# An antibody Fv against the toxin YoeB

The binder covered a patch of the bacterial toxin YoeB where hydrophobic strand residues lay between acidic side chains and a largely polar loop. Every structure and every judgment of binding below came from computation, with nothing measured in an experiment.

Target sequence: MQTKIIQWDFDAWEDYLYWQTQDKKMLKKINQLVKDISRNPFEGIGKPEPLKGNLTGFWSRRIDGEHRLVYAVEDDKVLIFSCKGHYDD

Starting Fv: VH: QVQLVQSGAEVKKPGASVKVSCKGSGYKDTRASTHWVRQAPGQRLEWIGEIVHVFILPKYNQKFKGRVTLTVDISASTAYMELSSLRSEDTAVYYCARASLTGPRSGADIWGQGTLVTVSS VL: DVVMTQSPLSLPVTPGEPASISCRSSQSLLDSHGNSDVNWYLQKPGQSPQLLIYGDSNRASGVPDRFSGSGSGTDFTLKISRVEAEDVGVYYCMQDYHNQRTFGQGTKVEIK

Predicted complex (target, then binder):
């Protein structure tokens, strides 16, 4: 079932706004990842991986070598936790 | 200094419900999750579940089969655990513990003082 | 379900000497990248648990360097290089496999 809702953590929204003014290539990649997640939450582009430790229940997709999109999926929602920096180490 | 303060001890009869609160202080709680763990007398620690604060997103130990409900009030920095259909086997000390979701992964590093729940007829 | 088995269950120690606690899982805890995630907690008498080690081998903030964790997959070890009187209590390992956390039985460390 395709997800129908995108919910942003406010800090993740600030990351998104940062990319809007600082690097449009990063913004485009984030948009592609979110669209792909809405269709295929756990497979697809960006090497989706489940996270561990304190972030168990979250997933990661690569924006680039440095930055990750961190998200969760609940029912028909995609929950965006972060889209700047690297949290899985 | 960051602390978690839990509600006081409770005595309940079988079949009742209990709601334990866990109030945090000293930091922003939207980038955190709260775990609930219990310990019956003389027994090992038992994980009940976790709730991610910003999304109000709970995860549960399947053992409890829908008897547990985790909630959080972000504006009050307070997490809650409600356990229904109580049995004598639910007599335990119930702990809350915080895990930071920011920065390097580290386990649940801040714990409340525990809340004794006694279930007796 | 994943069962964590600790050994020994009781560990009398002499202050100043080393101690070692084993924890074994009923199945491999390795993820697809070859990493596991076992935590160690100490519960001192009358106190809440406190985190000692996370991610198999990382010391939590404020934990003395006499504590070390090691292991991977199914076999995990907590070592105390030189036991102090304040180290008494019950030590628990905990695993996080597929969002289901389980603890070992605990190892009671006490001064003999």
């Amino acid at each position: 079932m395709q997800t129908k809702i995108i919910q942003w953590d406010f800090d993740a929204w600030e990351d998104y706004l940062y990319w809007q003014t600082q690097d449009k290539k990063m913004l485009k990649k984030i948009n592609q990842l979110v669209k792909d997640i809405s269709r295929n939450p756990f497979e697809g582009i960006g090497k989706p991986e489940p996270l561990k430790g304190n972030l168990t229940g979250f997933w990661s997709r690569r924006i680039d070598g440095e930055h990750r999109l961190v998200y969760a999926v609940e029912d028909d929602k995609v929950l965006i936790f972060s889209c700047k920096g690297h949290y899985d180490d | 200094q960051v602390q978690l303060v839990q509600s006081g001890a409770e005595v309940k009869k079988p079949g009742a419900s209990v709601k334990v609160s866990c109030k945090g202080s000293g930091y922003k709680d939207t980038r955190a999750s709260t775990h609930w763990v219990r310990q019956a007398p003389g027994q090992r620690l038992e994980w009940i579940g976790e709730i991610v604060h910003v999304f109000i997103l709970p995860k549960y130990n399947q053992k409890f089969k829908g008897r547990v409900t985790l909630t959080v009030d972000i504006s009050a920095s307070t997490a809650y655990m409600e356990l229904s259909s109580l049995r004598s086997e639910d007599t335990a000390v119930y702990y809350c513990a915080r895990a930071s979701l920011t920065g390097p992964r580290s386990g649940a590093d801040i714990w409340g003082q525990g809340t004794l729940v006694t279930v007796s007829s | 379900d994943v069962v964590m088995t600790q050994s020994p269950l009781s560990l009398p120690v002499t202050p100043g000497e080393p101690a070692s606690i084993s924890c074994r899982s009923s199945q491999s805890l390795l993820d697809s990248h070859g990493n596991s995630d076992v935590n160690w907690y100490l519960q001192k008498p009358g106190q809440s648990p406190q985190l000692l080690i996370y991610g198999d081998s990382n010391r939590a903030s404020g934990v003395p360097d006499r504590f070390s964790g090691s292991g991977s997959g199914t076999d995990f070890t907590l070592k105390i290089s030189r036991v102090e009187a304040e180290d008494v209590g019950v030590y628990y390992c905990m695993q996080d496999y597929h969002n289901q956390r389980t603890f070992g039985q605990g190892t009671k460390v006490e001064i003999k």

Heavy-chain and light-chain residues carry the prefixes H: and L:, and unprefixed residues belong to YoeB. Numbering runs sequentially along each chain and follows no antibody scheme. Each mutant was built on the running best, initially the starting Fv, and compared with it.

## CDR-H2 and CDR-L3, from the strands to the loop

The first edit, H:F55H, replaced a CDR-H2 phenylalanine that rested against Gln7, Asp9, Phe58, Leu79 and Phe81. In our computational screen, it was predicted to weaken binding greatly. No reliable complex emerged, so new contacts could not be assigned. Histidine is smaller and more polar, and probably suited this largely hydrophobic patch poorly.

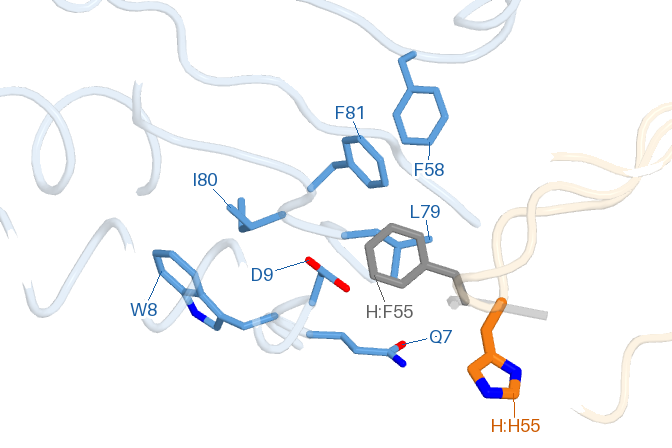
H:F55H is overlaid on the earlier pose near Gln7, Phe58, Leu79 and Phe81, with the old side chain gray, the new one orange and target residues blue. The close-ups each come from a single predicted structure, whose polar contacts are dashed; the text goes by what most predictions agree on, which may be fewer bonds.

H:L57K changed a nearby leucine that lay against Glu74. I'd call it a predicted loser for binding. The lysine still touched Glu74 but formed no salt bridge, so its charge may have gone uncompensated. Elsewhere, H:Lys59 gained a hydrogen bond to the Thr56 backbone, and H:Ala99 left Asn54.

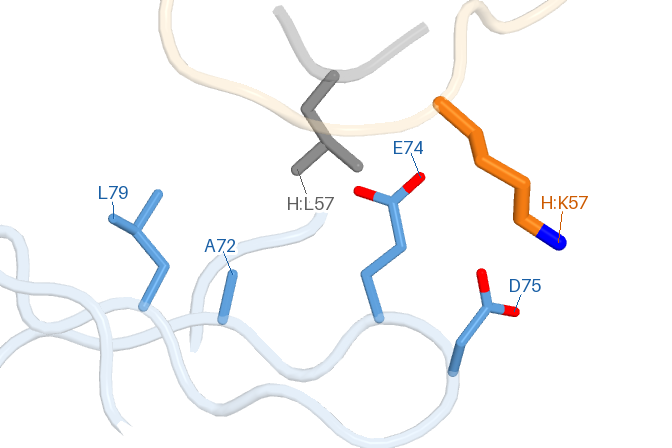
H:L57K is shown with Ala72, Glu74 and Leu79.

In CDR-L3, L:N99V replaced an asparagine that only grazed Thr56 and Gly57. With it in place, the binder was predicted to outbind the running best, and the edit was carried forward. Valine settled against Thr56, plausibly offering a nonpolar partner for the threonine's methyl group. L:Asp96 also engaged Gly53 and H:Arg105 paired with Asp88, although H:Ala99 lost touch with Asn54.

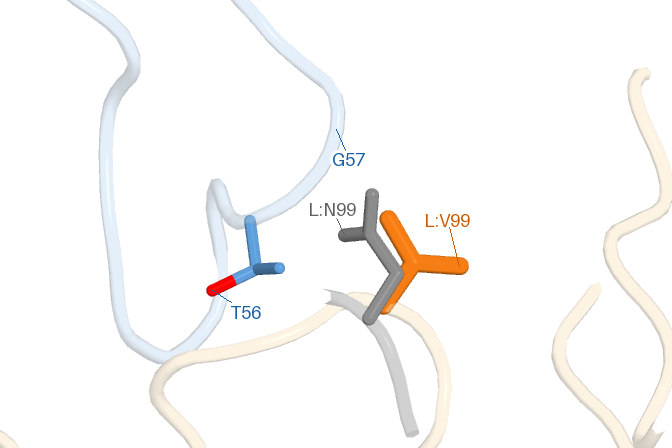
L:N99V is shown beside Thr56 and Gly57.

H:L57I altered the CDR-H2 leucine, which now touched both Glu74 and Leu79. The predicted verdict on this mutant was a severely impaired binder. Isoleucine kept both neighbors, while a hydrogen bond between the backbones of H:Ser106 and Asn54 disappeared. Branching closer to the backbone may have strained the loop, but the contacts did not explain so large a drop.

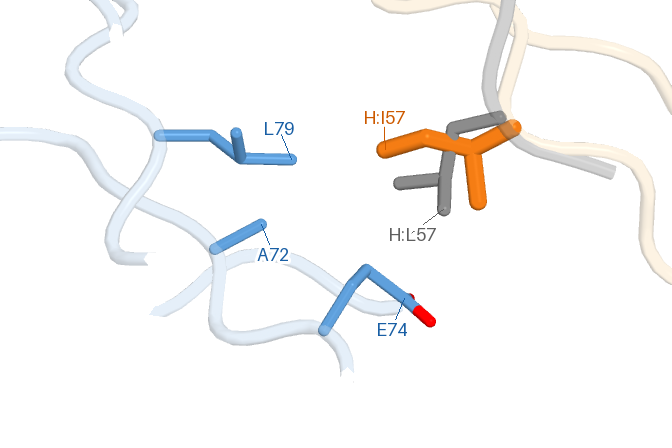
H:L57I is shown with Ala72, Glu74 and Leu79.

## Around Asp9 and Asp11

H:R31W replaced a CDR-H1 arginine that formed salt bridges with Asp9 and Asp11, leaned on Asp11 and Phe81, and hydrogen-bonded to the Phe81 backbone. Our screen predicted much weaker binding. The mutant could not be placed on YoeB with confidence. A bulky, neutral indole presumably could not stand in for a positive charge between the aspartates.

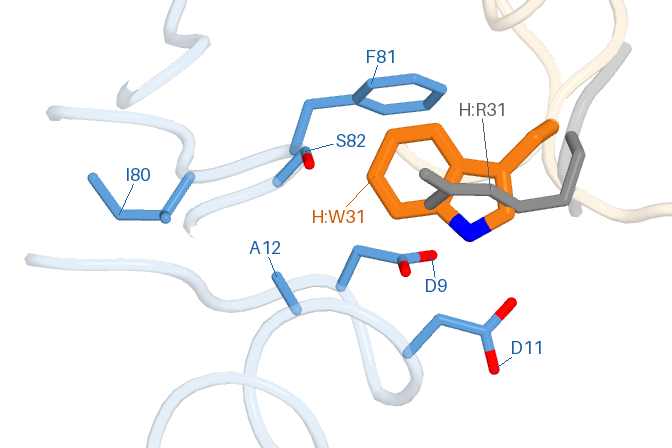
H:R31W is overlaid on the earlier pose near Asp9, Asp11 and Phe81.

H:F55D put an aspartate where the phenylalanine met Gln7, Asp9, Leu79 and Phe81. I'd call it a heavy loser for predicted binding. Its bound arrangement was uncertain. Removing the ring likely sacrificed hydrophobic packing, and the new carboxylate may have been repelled by Asp9.

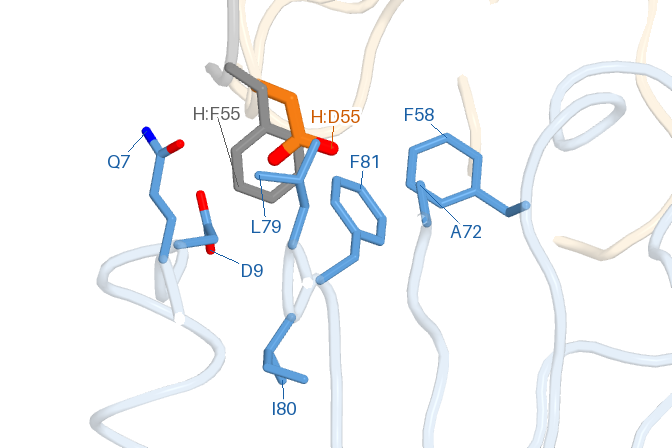
H:F55D is overlaid on the earlier pose near Asp9, Leu79 and Phe81.

In CDR-H1, H:K28R exchanged a lysine that formed a salt bridge with Asp11. With this edit, the modelled binder appeared to match the running best, and the lysine stayed. Arginine made the same bridge, suggesting that either positive side chain would serve. The backbone bond from H:Ser106 to Asn54 was lost without evident cost.

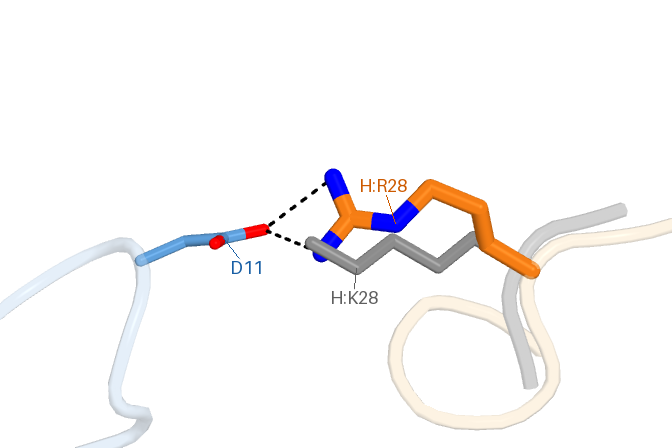
H:K28R is shown beside Asp11.

## Phe58, Phe81 and the neighboring loop

The next mutant combined H:V54N with L:R101N. The CDR-H2 valine had rested on Asp9 and Phe81, while the CDR-L3 arginine had hydrogen-bonded to the Gly53 backbone and touched Thr56. The computed verdict was a greatly impaired binder. H:Asn54 hydrogen-bonded to Asp9 but gave up Phe81, and L:Asn101 made no lasting target contact. Salt bridges to Asp11 and Glu74 also went, as did the packing of L:Val99. Lost hydrophobic contact and lost reach were both plausible causes, and this pair could not separate them.

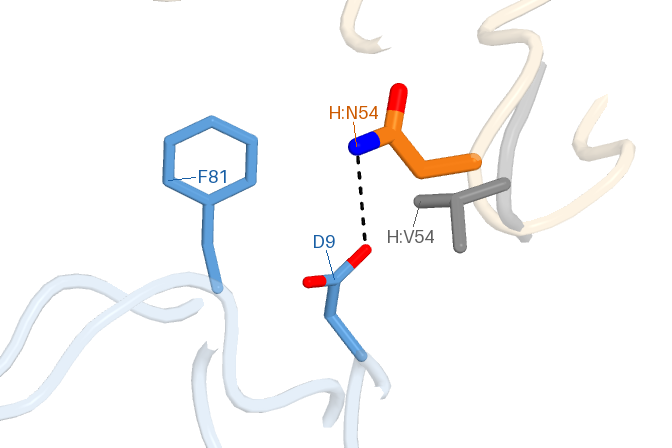
H:V54N is shown with Asp9 and Phe81.

H:L57Y and H:L101Y together replaced the CDR-H2 leucine on Glu74 and Leu79 and a CDR-H3 leucine on Asn54, Leu55 and Phe81. In our screen, the pair was predicted to weaken binding sharply. Both tyrosines kept those partners, and H:Tyr101 also reached Phe58. H:Lys59, however, traded its Glu74 salt bridge for a bond to the Thr56 backbone. Either ring may have crowded the interface, a reminder that added contact need not mean better fit.

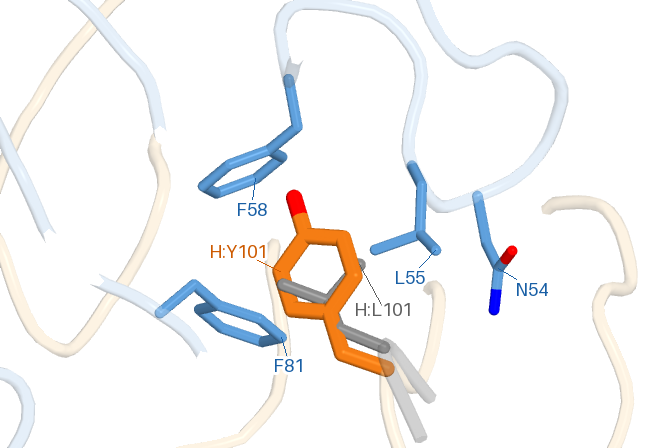
H:L101Y is shown among Asn54, Leu55, Phe58 and Phe81.

H:F55T substituted a small, branched residue for the ring lying on Gln7, Asp9, Leu79 and Phe81. I'd call it a loser by a wide predicted margin. No dependable pose resulted. Threonine was probably too short and polar to cover the same surface.

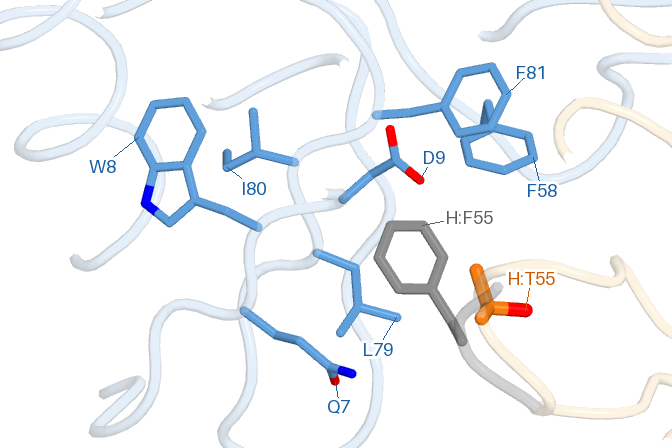
H:F55T is overlaid on the earlier pose near Gln7, Leu79 and Phe81.

H:T30K came with H:V52M. The CDR-H1 threonine had only brushed Asp9, Asp11 and Phe81, and the CDR-H2 valine had sat against Phe58. With both edits, the modelled binder appeared to underperform the running best. H:Lys30 formed salt bridges to both aspartates and H:Met52 stayed on Phe58, but H:Lys28 lost its bridge to Asp11. The added lysine may have competed for charges already paired, or methionine may have fitted less neatly.

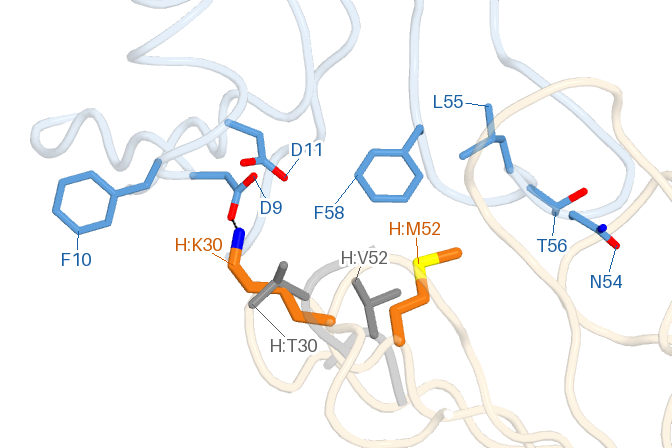
H:T30K and H:V52M are shown with Asp9, Asp11 and Phe58.

L:R101T changed only the arginine that reached the Gly53 backbone and Thr56. The predicted verdict was a badly impaired binder. Threonine held no consistent contact with YoeB, and the salt bridge from H:Lys59 to Glu74 was lost. Like the asparagine tried here earlier, it seemed too short to reach the loop.

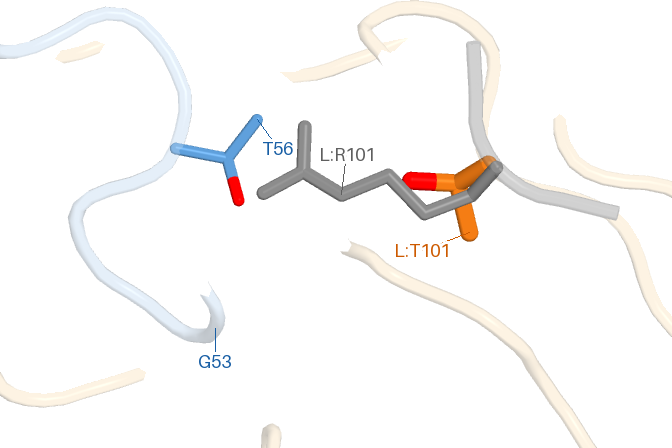
L:R101T is shown with Gly53 and Thr56.

## CDR-H3 and its neighbors

H:G103K and H:S106H were made together in CDR-H3. The glycine had skimmed Tyr87, and the serine had shared a backbone-to-backbone hydrogen bond with Asn54. Our screen predicted that the pair would strengthen binding, and both edits joined the running best. H:Lys103 now bonded to Asn54 through its own backbone, while H:His106 scarcely reached that residue. L:His33 came against Glu49, and H:Lys28 lost its Asp11 bridge. The loop may have settled differently, although neither edit could be credited alone.

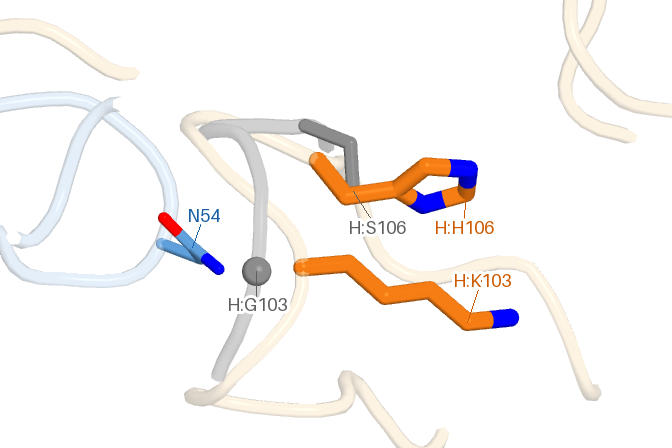
H:G103K and H:S106H are shown with Asn54.

H:F55W enlarged the CDR-H2 ring that contacted Gln7, Asp9, Phe58, Leu79 and Phe81. I'd call it a major loser for computed binding. Tryptophan retained only Gln7 and Leu79, and a new hydrogen bond from L:Ser32 to Glu49 did not make up the difference. The indole was probably too large to sit as phenylalanine had.

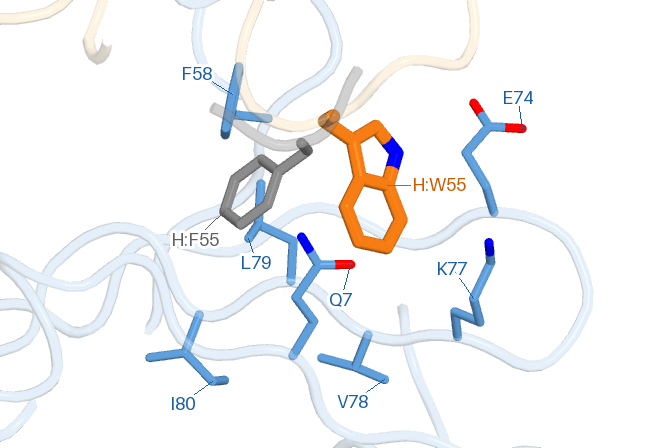
H:F55W is shown with Gln7, Phe58 and Leu79.

H:L101I was paired with L:D96E. The leucine had touched Asn54, Leu55 and Phe81, while the CDR-L3 aspartate had lain against Gly53 and used its backbone to bond with Gly53 and Thr56. With these edits, the binder was predicted to fall far short of the running best. Glutamate preserved its predecessor's contacts, but isoleucine lost Leu55. H:Pro104 picked up Leu55 and Tyr87, and L:His33 left Glu49. Altered branching may have spoiled the packing, though a cost from the longer acid could not be excluded.

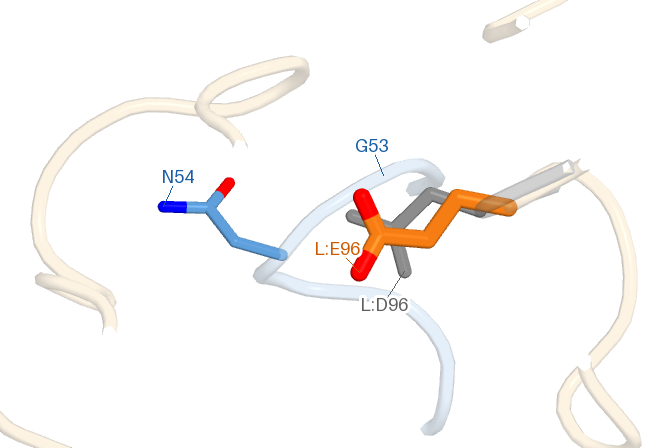
L:D96E is shown with Gly53 and Asn54.

H:F55Y added a hydroxyl to the ring set among Gln7, Asp9, Phe58, Leu79 and Phe81. In our screen, it was predicted to weaken binding severely. No trustworthy complex was obtained. The site may have offered the hydroxyl neither room nor a hydrogen-bond partner.

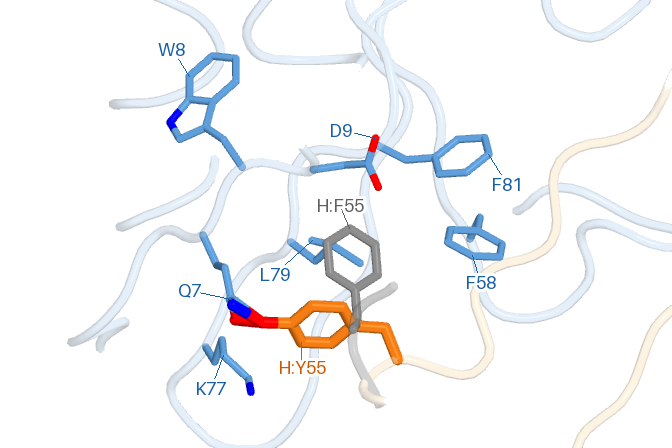
H:F55Y is overlaid on the earlier pose near Phe58, Leu79 and Phe81.

## The loop from Lys52 to Leu55

H:R105I replaced a CDR-H3 arginine whose backbone bonded to Asn54 and whose side chain formed a salt bridge with Asp88. I'd call it neutral for predicted binding, and it was not kept. Isoleucine lay against Asn54 and Leu55, while H:Lys28 regained Asp11. These gains may have balanced the lost polar contacts.

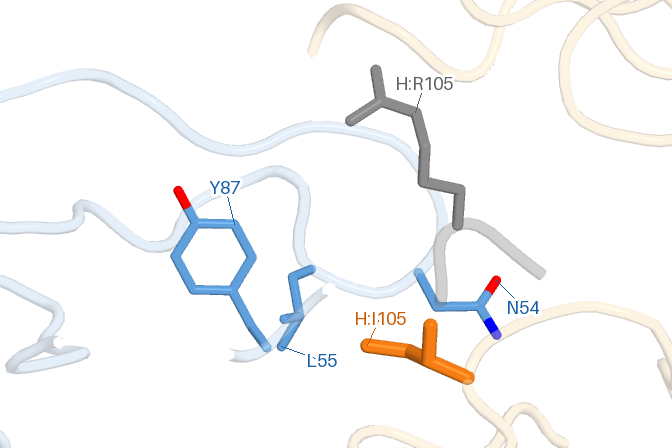
H:R105I is shown near Asn54, Leu55 and Tyr87, with the old binder overlaid on the new pose.

In CDR-L1, L:D37Y replaced an aspartate that touched Lys52 and Gly53. With it in place, the modelled binder appeared to outbind the running best, and the edit was retained. Tyrosine touched the same residues and L:Arg101 slipped off Thr56, so the contacts alone did not explain the gain. A broad ring may have covered the lysine's aliphatic stem and the adjacent glycine more fully.

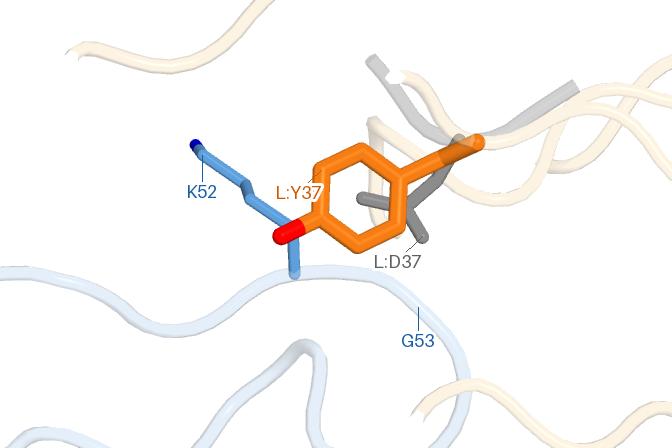
L:D37Y is shown with Lys52 and Gly53.

## The whole interface

The best design overall carried L:N99V, H:G103K, H:S106H and L:D37Y, and was predicted to bind far better than the start, with a confidently modelled interface.

Final Fv: VH: QVQLVQSGAEVKKPGASVKVSCKGSGYKDTRASTHWVRQAPGQRLEWIGEIVHVFILPKYNQKFKGRVTLTVDISASTAYMELSSLRSEDTAVYYCARASLTKPRHGADIWGQGTLVTVSS VL: DVVMTQSPLSLPVTPGEPASISCRSSQSLLDSHGNSYVNWYLQKPGQSPQLLIYGDSNRASGVPDRFSGSGSGTDFTLKISRVEAEDVGVYYCMQDYHVQRTFGQGTKVEIK

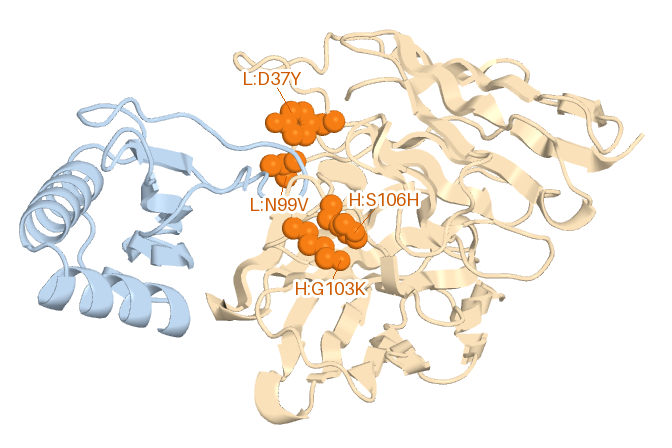
The final complex is shown with YoeB pale blue, the binder pale orange and the side chains that differ from the start as orange spheres.

On YoeB's hydrophobic patch, the predictions favored closely fitted nonpolar side chains. H:Phe55 was the clearest case, since histidine, aspartate, threonine, tryptophan and tyrosine all fared far worse. H:Leu57 was preferred to lysine and even to isoleucine. H:Val52, H:Val54 and H:Leu101 also seemed worth keeping, although they were changed only in pairs.

At Asp9 and Asp11, the predictions favored the positive charge of H:Arg31 over a bulky aromatic. Position H:28 accepted lysine or arginine, and at the other end of the site the salt bridge from H:Arg105 to Asp88 was replaceable.

Along the loop from Lys52 to Thr56, they favored an aromatic L:Tyr37, a small hydrophobic L:Val99 and a long L:Arg101 able to reach the Gly53 backbone. They also favored H:Lys103 with H:His106, in a CDR-H3 that held Asn54 through backbone hydrogen bonds. They argued against shortening L:Arg101, against changing the shape or polarity of the fitted hydrophobic residues, and against assuming that an extra salt bridge or a larger ring would improve the fit.